The target is an ArsR family transcriptional regulator from Marinicaulis.

Target sequence: MKVMAKPLPIEDLKDNAEDVSALLKTLSHANRLMIACALTEGEKNVSEIAAEVDAPQPHLSRDLGRLRAAGLVKARRESKNVYYSLADDRLPSLVGALCAAFGPKSKQPRKGDRS

Starting minibinder sequence: SEEEEELLKIPLSEEEMEEILEYMAKVVALFEQIVKEEGAEALNEEVLEEIKEQAEETDLSPHQKARLKRFIEAFFKNYKEMLRNQ

Predicted starting complex, target first:
Amino acid sequence: MKVMAKPLPIEDLKDNAEDVSALLKTLSHANRLMIACALTEGEKNVSEIAAEVDAPQPHLSRDLGRLRAAGLVKARRESKNVYYSLADDRLPSLVGALCAAFGPKSKQPRKGDRS
Amino acid sequence: SEEEEELLKIPLSEEEMEEILEYMAKVVALFEQIVKEEGAEALNEEVLEEIKEQAEETDLSPHQKARLKRFIEAFFKNYKEMLRNQ
């Protein structure tokens, strides 16, 4: 028997989305959120990410490692470059929303974000 | 608008962030449940406005509410786009 959706109050949801909460907690650190924000438009190498988040590369490499260990980003090697992207099909929707709510006012390097 | 834009400039403490994370997770779960039970077409403007009204009725501070509402709007848009591209 299917449960018909009703205008349920947010507080009454039985499925509190434990998986989503864990993802959000990992992304609640400013540096890690900024990195994830930089990746919402597609994959980027370390230099591109570093330019966007204004972070020294040793700290950036550590945070990328933490994000990869948590399953939030994945790495692809091409020649001497490493490219990072968001690891999960649900992440662009979620991370993009976090960026809109908490990210910098100019999260994209280019204005207008139309391609 | 301009008032919401100013509220979005106020930084959140770690405690304030933790408080709204719970609501954000529930919002995501609610949108996903609606789609699971009624299909992607059920994600319409009426549902969006209802969920935003629920966010306004929380005990959160005004700057937390502004961020939560921005999150709700952005997730709604992004999630619909993701579903359309599947």

All structures and binding effects described here are computed, not measured.

## Mutant 1

In the starting binder, our first template, p.Gln54Arg/p.Phe71Gln is predicted to impair binding severely. Gln54 in helix 3 hydrogen-bonds to the backbone of target Ile10, and Phe71 in helix 4 lies against target Leu94, Ala97 and Leu98. The mutant cannot be placed reliably. Glutamine is probably a poor match for that greasy patch, though the arginine may also contribute.

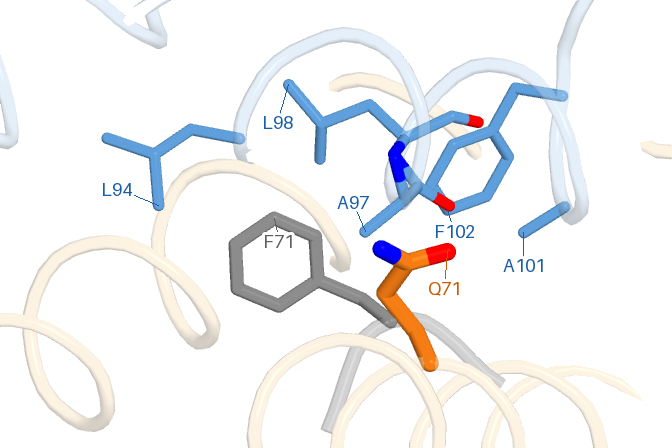
Binder p.Phe71Gln near target Leu94, Ala97 and Leu98, with the old side chain gray, the new one orange and target residues blue. Each close-up shows one of several predicted models, with close polar atoms joined by dashes; the text counts only contacts that most of the models share.

## Mutant 2

The predicted effect of p.Glu37Ile/p.Met82Val is negative. Binder position 37 makes no lasting contact either way. Met82 grazes target Asp89, Arg90 and Ser93, while the shorter valine brushes only Ser93. Such marginal changes explain little.

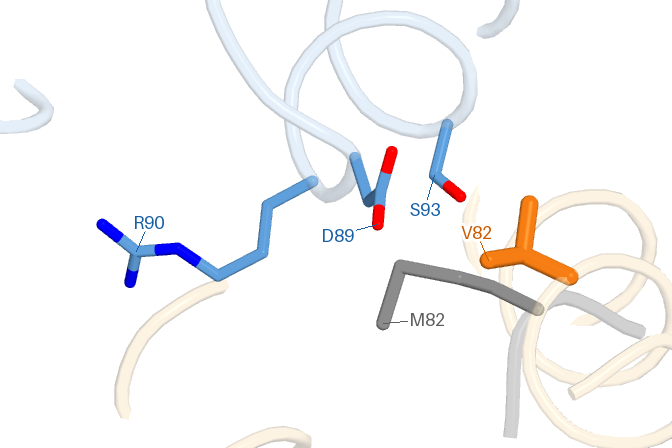
Binder p.Met82Val with target Asp89, Arg90 and Ser93.

## Mutant 3

With p.Ala25Glu/p.Gln54Leu, the design is less likely to bind, by the model. Ala25 in helix 2 sits against target Val20 and Ser21. Glutamate also reaches target Ala17 and Leu24, but brings charge into largely nonpolar surroundings. Leucine at 54 loses the hydrogen bond to target Ile10, and the binder shifts. Either substitution could be responsible.

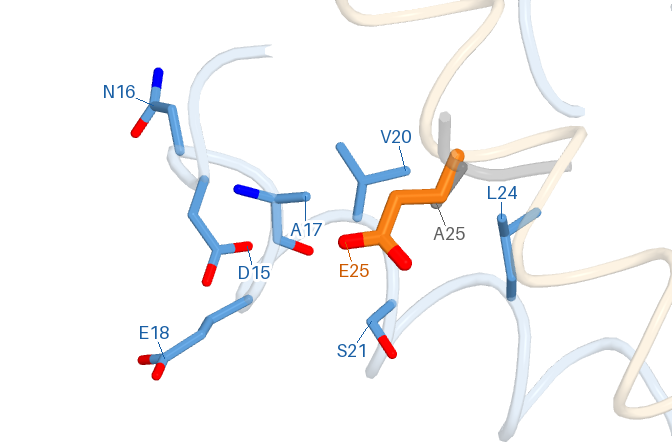
Binder p.Ala25Glu with target Ala17, Val20, Ser21 and Leu24.

## Mutant 4

The pair p.Lys26Arg/p.Glu38Leu is predicted to improve binding. Arginine keeps the lysine's contact with target Ile10, extends to Leu13 and forms a salt bridge with Glu11. Leucine at 38 gives up only a glancing contact with target Met4. The arginine's reach is the likelier explanation, although it is not tested alone. This mutant becomes the template.

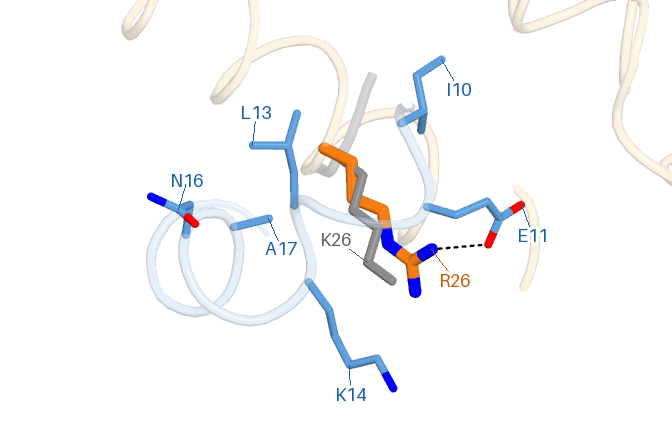
Binder p.Lys26Arg with target Ile10, Glu11 and Leu13.

## Mutant 5

For p.Gln33Tyr/p.Glu37Trp, the predicted effect is strongly negative. Gln33 skims target Leu8 and Leu13, whereas neither new ring finds a steady partner. Binder Leu21 even gains a contact with target Ser28, so the contacts leave a drop this large unexplained.

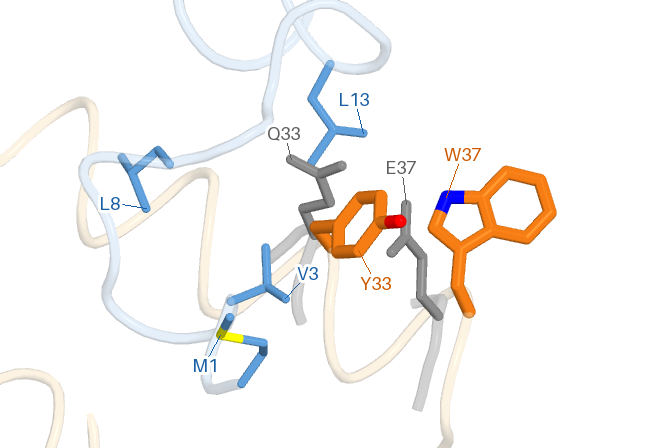
Binder p.Gln33Tyr/p.Glu37Trp with target Met1, Val3, Leu8 and Leu13.

## Mutant 6

By the model, p.Phe71Tyr/p.Phe75Trp is much less likely to bind. The template's two phenylalanines together cover target Ser93, Leu94, Ala97 and Leu98, and the mutant has no dependable pose. Aromatic character alone is apparently insufficient: this patch may not accommodate an added hydroxyl, a larger ring, or both.

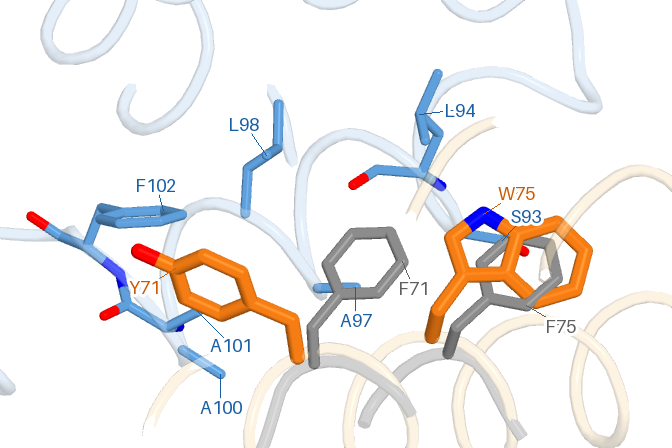
Binder p.Phe71Tyr/p.Phe75Trp laid onto the template's pose, with target Ser93, Leu94, Ala97 and Leu98.

## Mutant 7

Introducing p.Leu21His/p.Val28Ala is predicted to weaken binding sharply. Histidine retains the leucine's contact with target Leu24, adding a hydrogen bond to its backbone and a contact with Ser28. Alanine, however, only skims target Val20, where valine rests firmly, and binder Asn78 loses its backbone hydrogen bond to target Ser93. The new polar bond seemingly cannot make up for reduced hydrophobic packing.

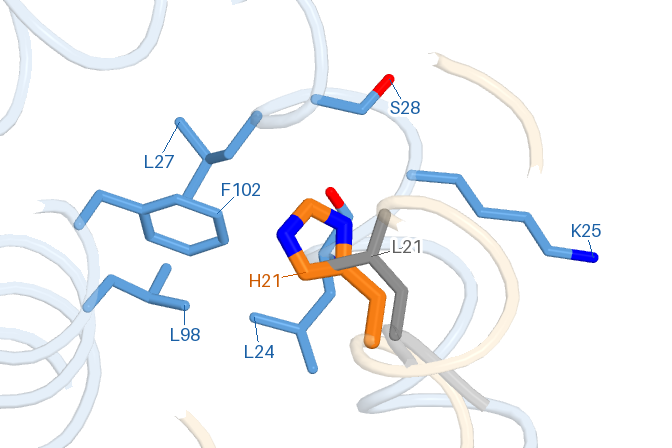
Binder p.Leu21His with target Leu24, Lys25 and Ser28.

## Mutant 8

A large negative effect is predicted for p.Leu12Trp/p.Arg67Glu. Leu12, in a binder loop, touches target Phe102, but tryptophan does not settle there. Glutamate at 67 still meets Phe102 yet loses the arginine's hydrogen bond to the backbone of target Ala101. The pose shifts, and binder Met17 and Ile20 also leave Phe102, suggesting that the cluster around this ring matters.

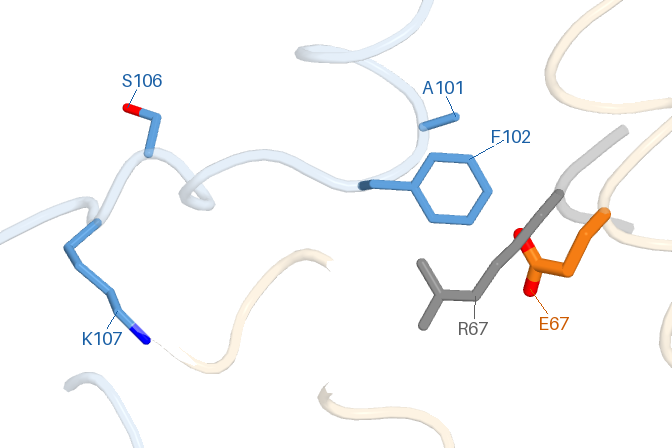
Binder p.Arg67Glu with target Ala101 and Phe102.

## Mutant 9

The predicted effect of p.Ala29Val/p.Asn78Leu is positive. Valine meets target Asn16 and Ala17, as alanine does. Leucine preserves the main-chain hydrogen bond and packing with target Ser93 and adds Gly96, whose lack of a side chain leaves room for bulk. Fuller nonpolar packing at either site may outweigh the loss of binder Met82's contact with target Arg90. Both substitutions enter the template.

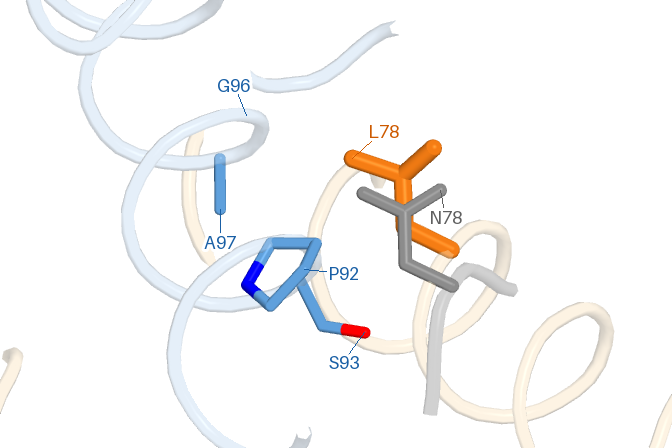
Binder p.Asn78Leu with target Ser93, Gly96 and Ala97.

## Mutant 10

With p.Leu21Asp/p.Val28Thr, the model finds binding far less likely. In the template, Leu21 contacts target Leu24 and Lys25, and Val28 contacts target Val20 and Leu94. No trustworthy pose emerges for the mutant. Since the new side chains are similar in size to the old, their polarity is the probable problem.

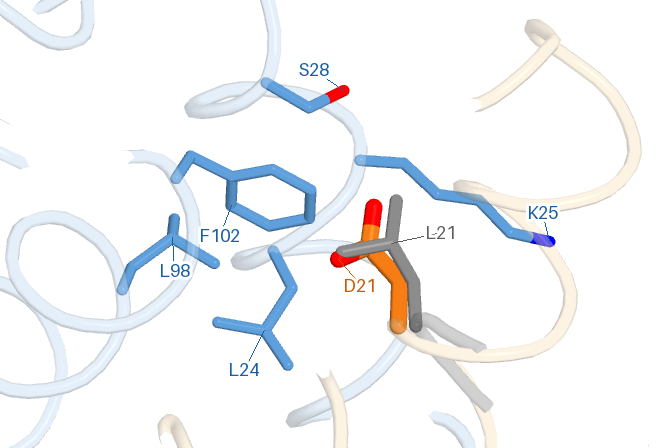
Binder p.Leu21Asp laid onto the template's pose, with target Leu24, Lys25 and Phe102.

## Mutant 11

The combination p.Gln54Glu/p.Phe75Ser is predicted to impair binding. Glutamate keeps the hydrogen bond to target Ile10 but loses those contacts that glutamine now makes with Leu8 and Pro9. Serine barely reaches target Ala97, vacating the surface that phenylalanine covers on Ser93 and Leu94. Both substitutions thin the interface, so the cost may be shared.

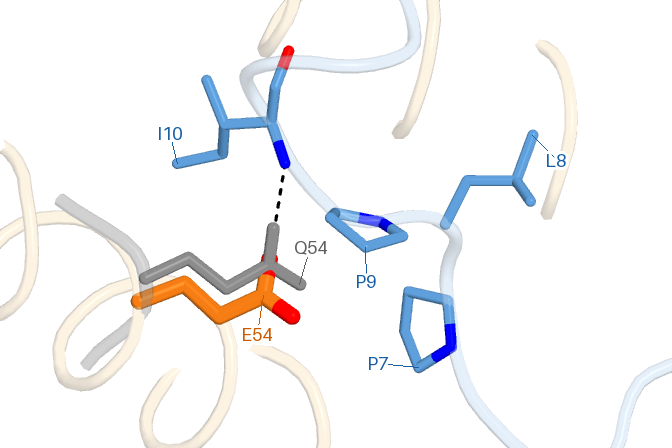
Binder p.Gln54Glu with target Leu8, Pro9 and Ile10.

## Mutant 12

For p.Arg67Gln/p.Tyr79Leu, predicted binding is heavily impaired. Binder position 79 only brushes target Ser93 with either residue. Glutamine at 67, like glutamate earlier, stays against target Phe102 without bonding to the Ala101 backbone. This suggests a need for arginine's long hydrogen-bond donor, though neither replacement is tested alone.

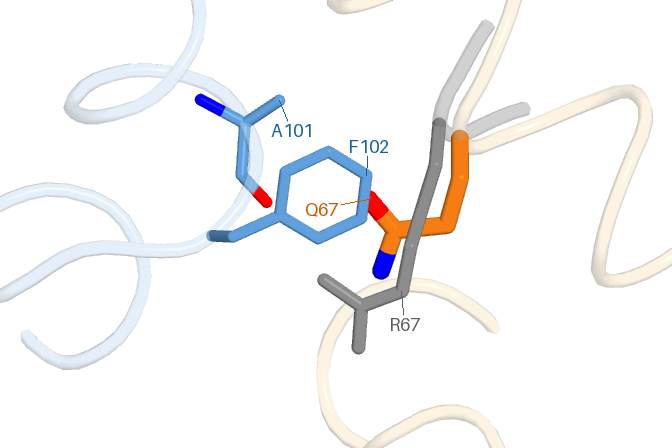
Binder p.Arg67Gln with target Ala101 and Phe102.

## Mutant 13

The predicted effect of p.Leu30Phe/p.Glu50Arg is roughly neutral. Phenylalanine keeps the leucine's contacts with target Pro7 and Leu13 but drops Leu8. Arginine trades the glutamate's contact with Pro7 for a position near the like-charged target Lys6. Binder Ile51 gains target Ile10, perhaps compensating. The template is unchanged.

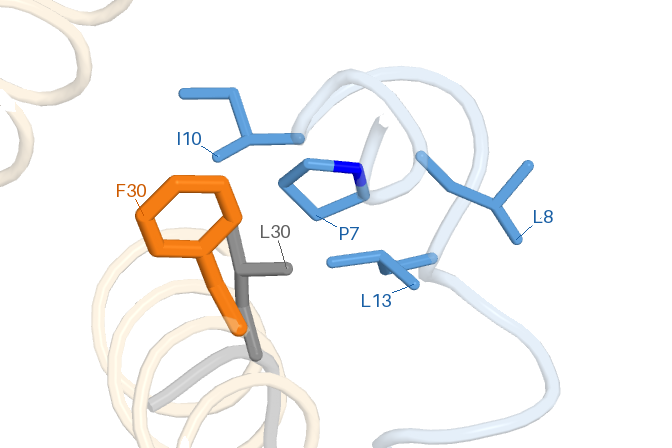
Binder p.Leu30Phe with target Pro7, Leu8 and Leu13.

## Mutant 14

By the model, p.Ile20Val/p.Glu22Asp is more likely to bind. Binder position 20 just grazes target Phe102 before and after. Aspartate retains the salt bridge to target Lys25 and adds a hydrogen bond to Ser21, while binder Glu18 comes to rest against Lys25. The shorter acid plausibly fits this polar spot better, although the valine may contribute. The pair is carried forward.

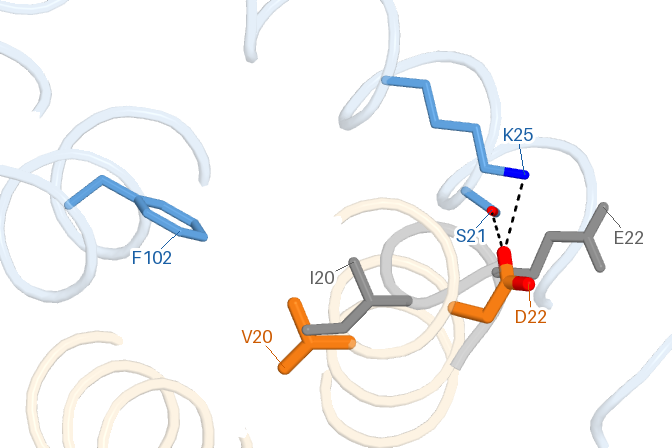
Binder p.Ile20Val/p.Glu22Asp with target Ser21, Lys25 and Phe102.

## Mutant 15

The substitutions p.Asp22Thr/p.Leu78Ala have a strongly negative predicted effect. Threonine forfeits both the salt bridge to target Lys25 and the hydrogen bond to Ser21. Alanine keeps the main-chain bond to target Ser93 but no longer reaches Gly96. Losing contacts on both binder helices at once probably explains the drop.

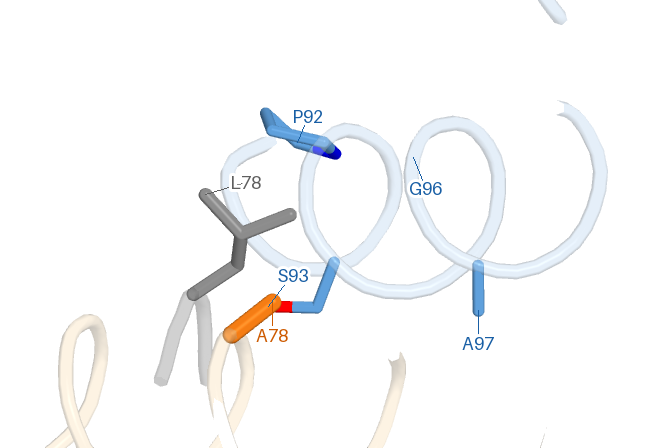
Binder p.Leu78Ala with target Ser93, Gly96 and Ala97.

## Mutant 16

Making p.Phe75Leu/p.Leu78Ala is predicted to impair binding. Leucine at 75 holds target Ala97 but loses Ser93 and Leu94, and alanine at 78 lacks both the Gly96 contact and the bond to Ser93. Binder Arg26 and Tyr79 gain contacts, apparently too little to offset the reduced bulk on helix 4.

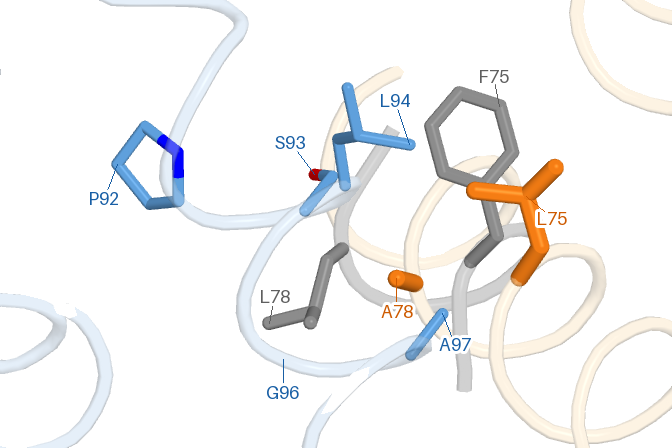
Binder p.Phe75Leu/p.Leu78Ala with target Ser93, Leu94, Gly96 and Ala97.

## Mutant 17

The model makes p.Ala25Leu/p.Val29Lys much less likely to bind. Leucine contacts target Asp19 and Val20 instead of Val20 and Ser21, while lysine hydrogen-bonds to target Asn16 but leaves Ala17. The pose shifts, breaking binder Asp22's bond to target Ser21. Glutamate at 25 also accompanied a shift, hinting that this site has little spare room.

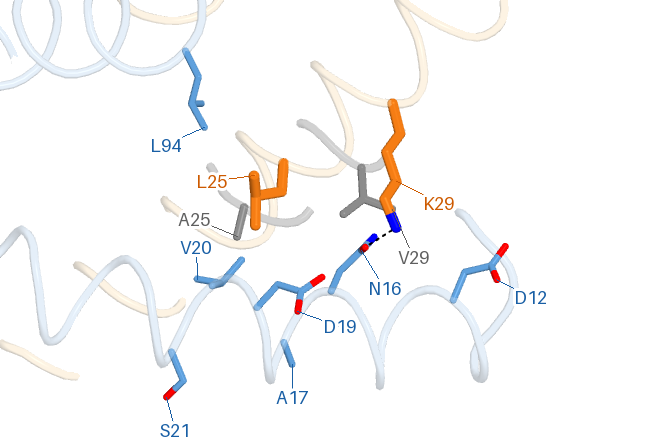
Binder p.Ala25Leu/p.Val29Lys with target Asn16, Ala17, Asp19, Val20 and Ser21.

## What the predictions favor

The best design is mutant 14, carrying p.Ile20Val/p.Glu22Asp/p.Lys26Arg/p.Ala29Val/p.Glu38Leu/p.Asn78Leu. Its interface is modelled confidently, and it is predicted to bind far better than the starting design.

Final sequence: SEEEEELLKIPLSEEEMEEVLDYMARVVVLFEQIVKELGAEALNEEVLEEIKEQAEETDLSPHQKARLKRFIEAFFKLYKEMLRNQ

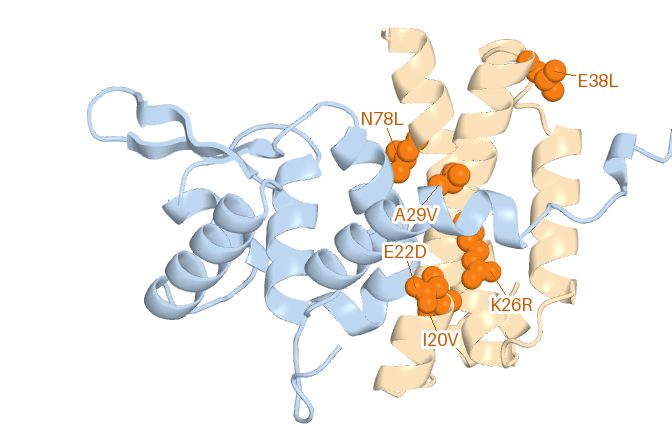
The final complex, with the target pale blue, the binder pale orange and side chains that differ from the start as orange spheres.

Binder helices 2 and 4 carry a mostly hydrophobic interface. Because every substitution comes paired with another, the preferences at individual positions are inferences.

On helix 2, the predictions favor nonpolar Leu21 and Val28 against target Leu24, Val20 and Leu94, a small Ala25 facing target Val20 and Ser21, and a compact Val29 over target Asn16 and Ala17. Charge suits the margins, with Asp22 pairing with target Lys25 and Ser21. Arg26 lies along target Ile10, though its salt bridge to Glu11 is not retained in the final model.

On helix 4, they favor Phe71 and Phe75 over target Leu94, Ala97 and Leu98, and a bulky Leu78 over target Ser93 and Gly96. Arg67 supplies a hydrogen bond to the target Ala101 backbone and joins binder Leu12, Met17 and Met24 around target Phe102.

The predictions argue against polar residues at binder positions 21, 28 and 71, enlarging 25, removing the acid at 22, replacing Arg67 or Phe75, and trimming Leu78. They give no support to adding large rings at 12, 33 or 37, where these find no steady partner on the target.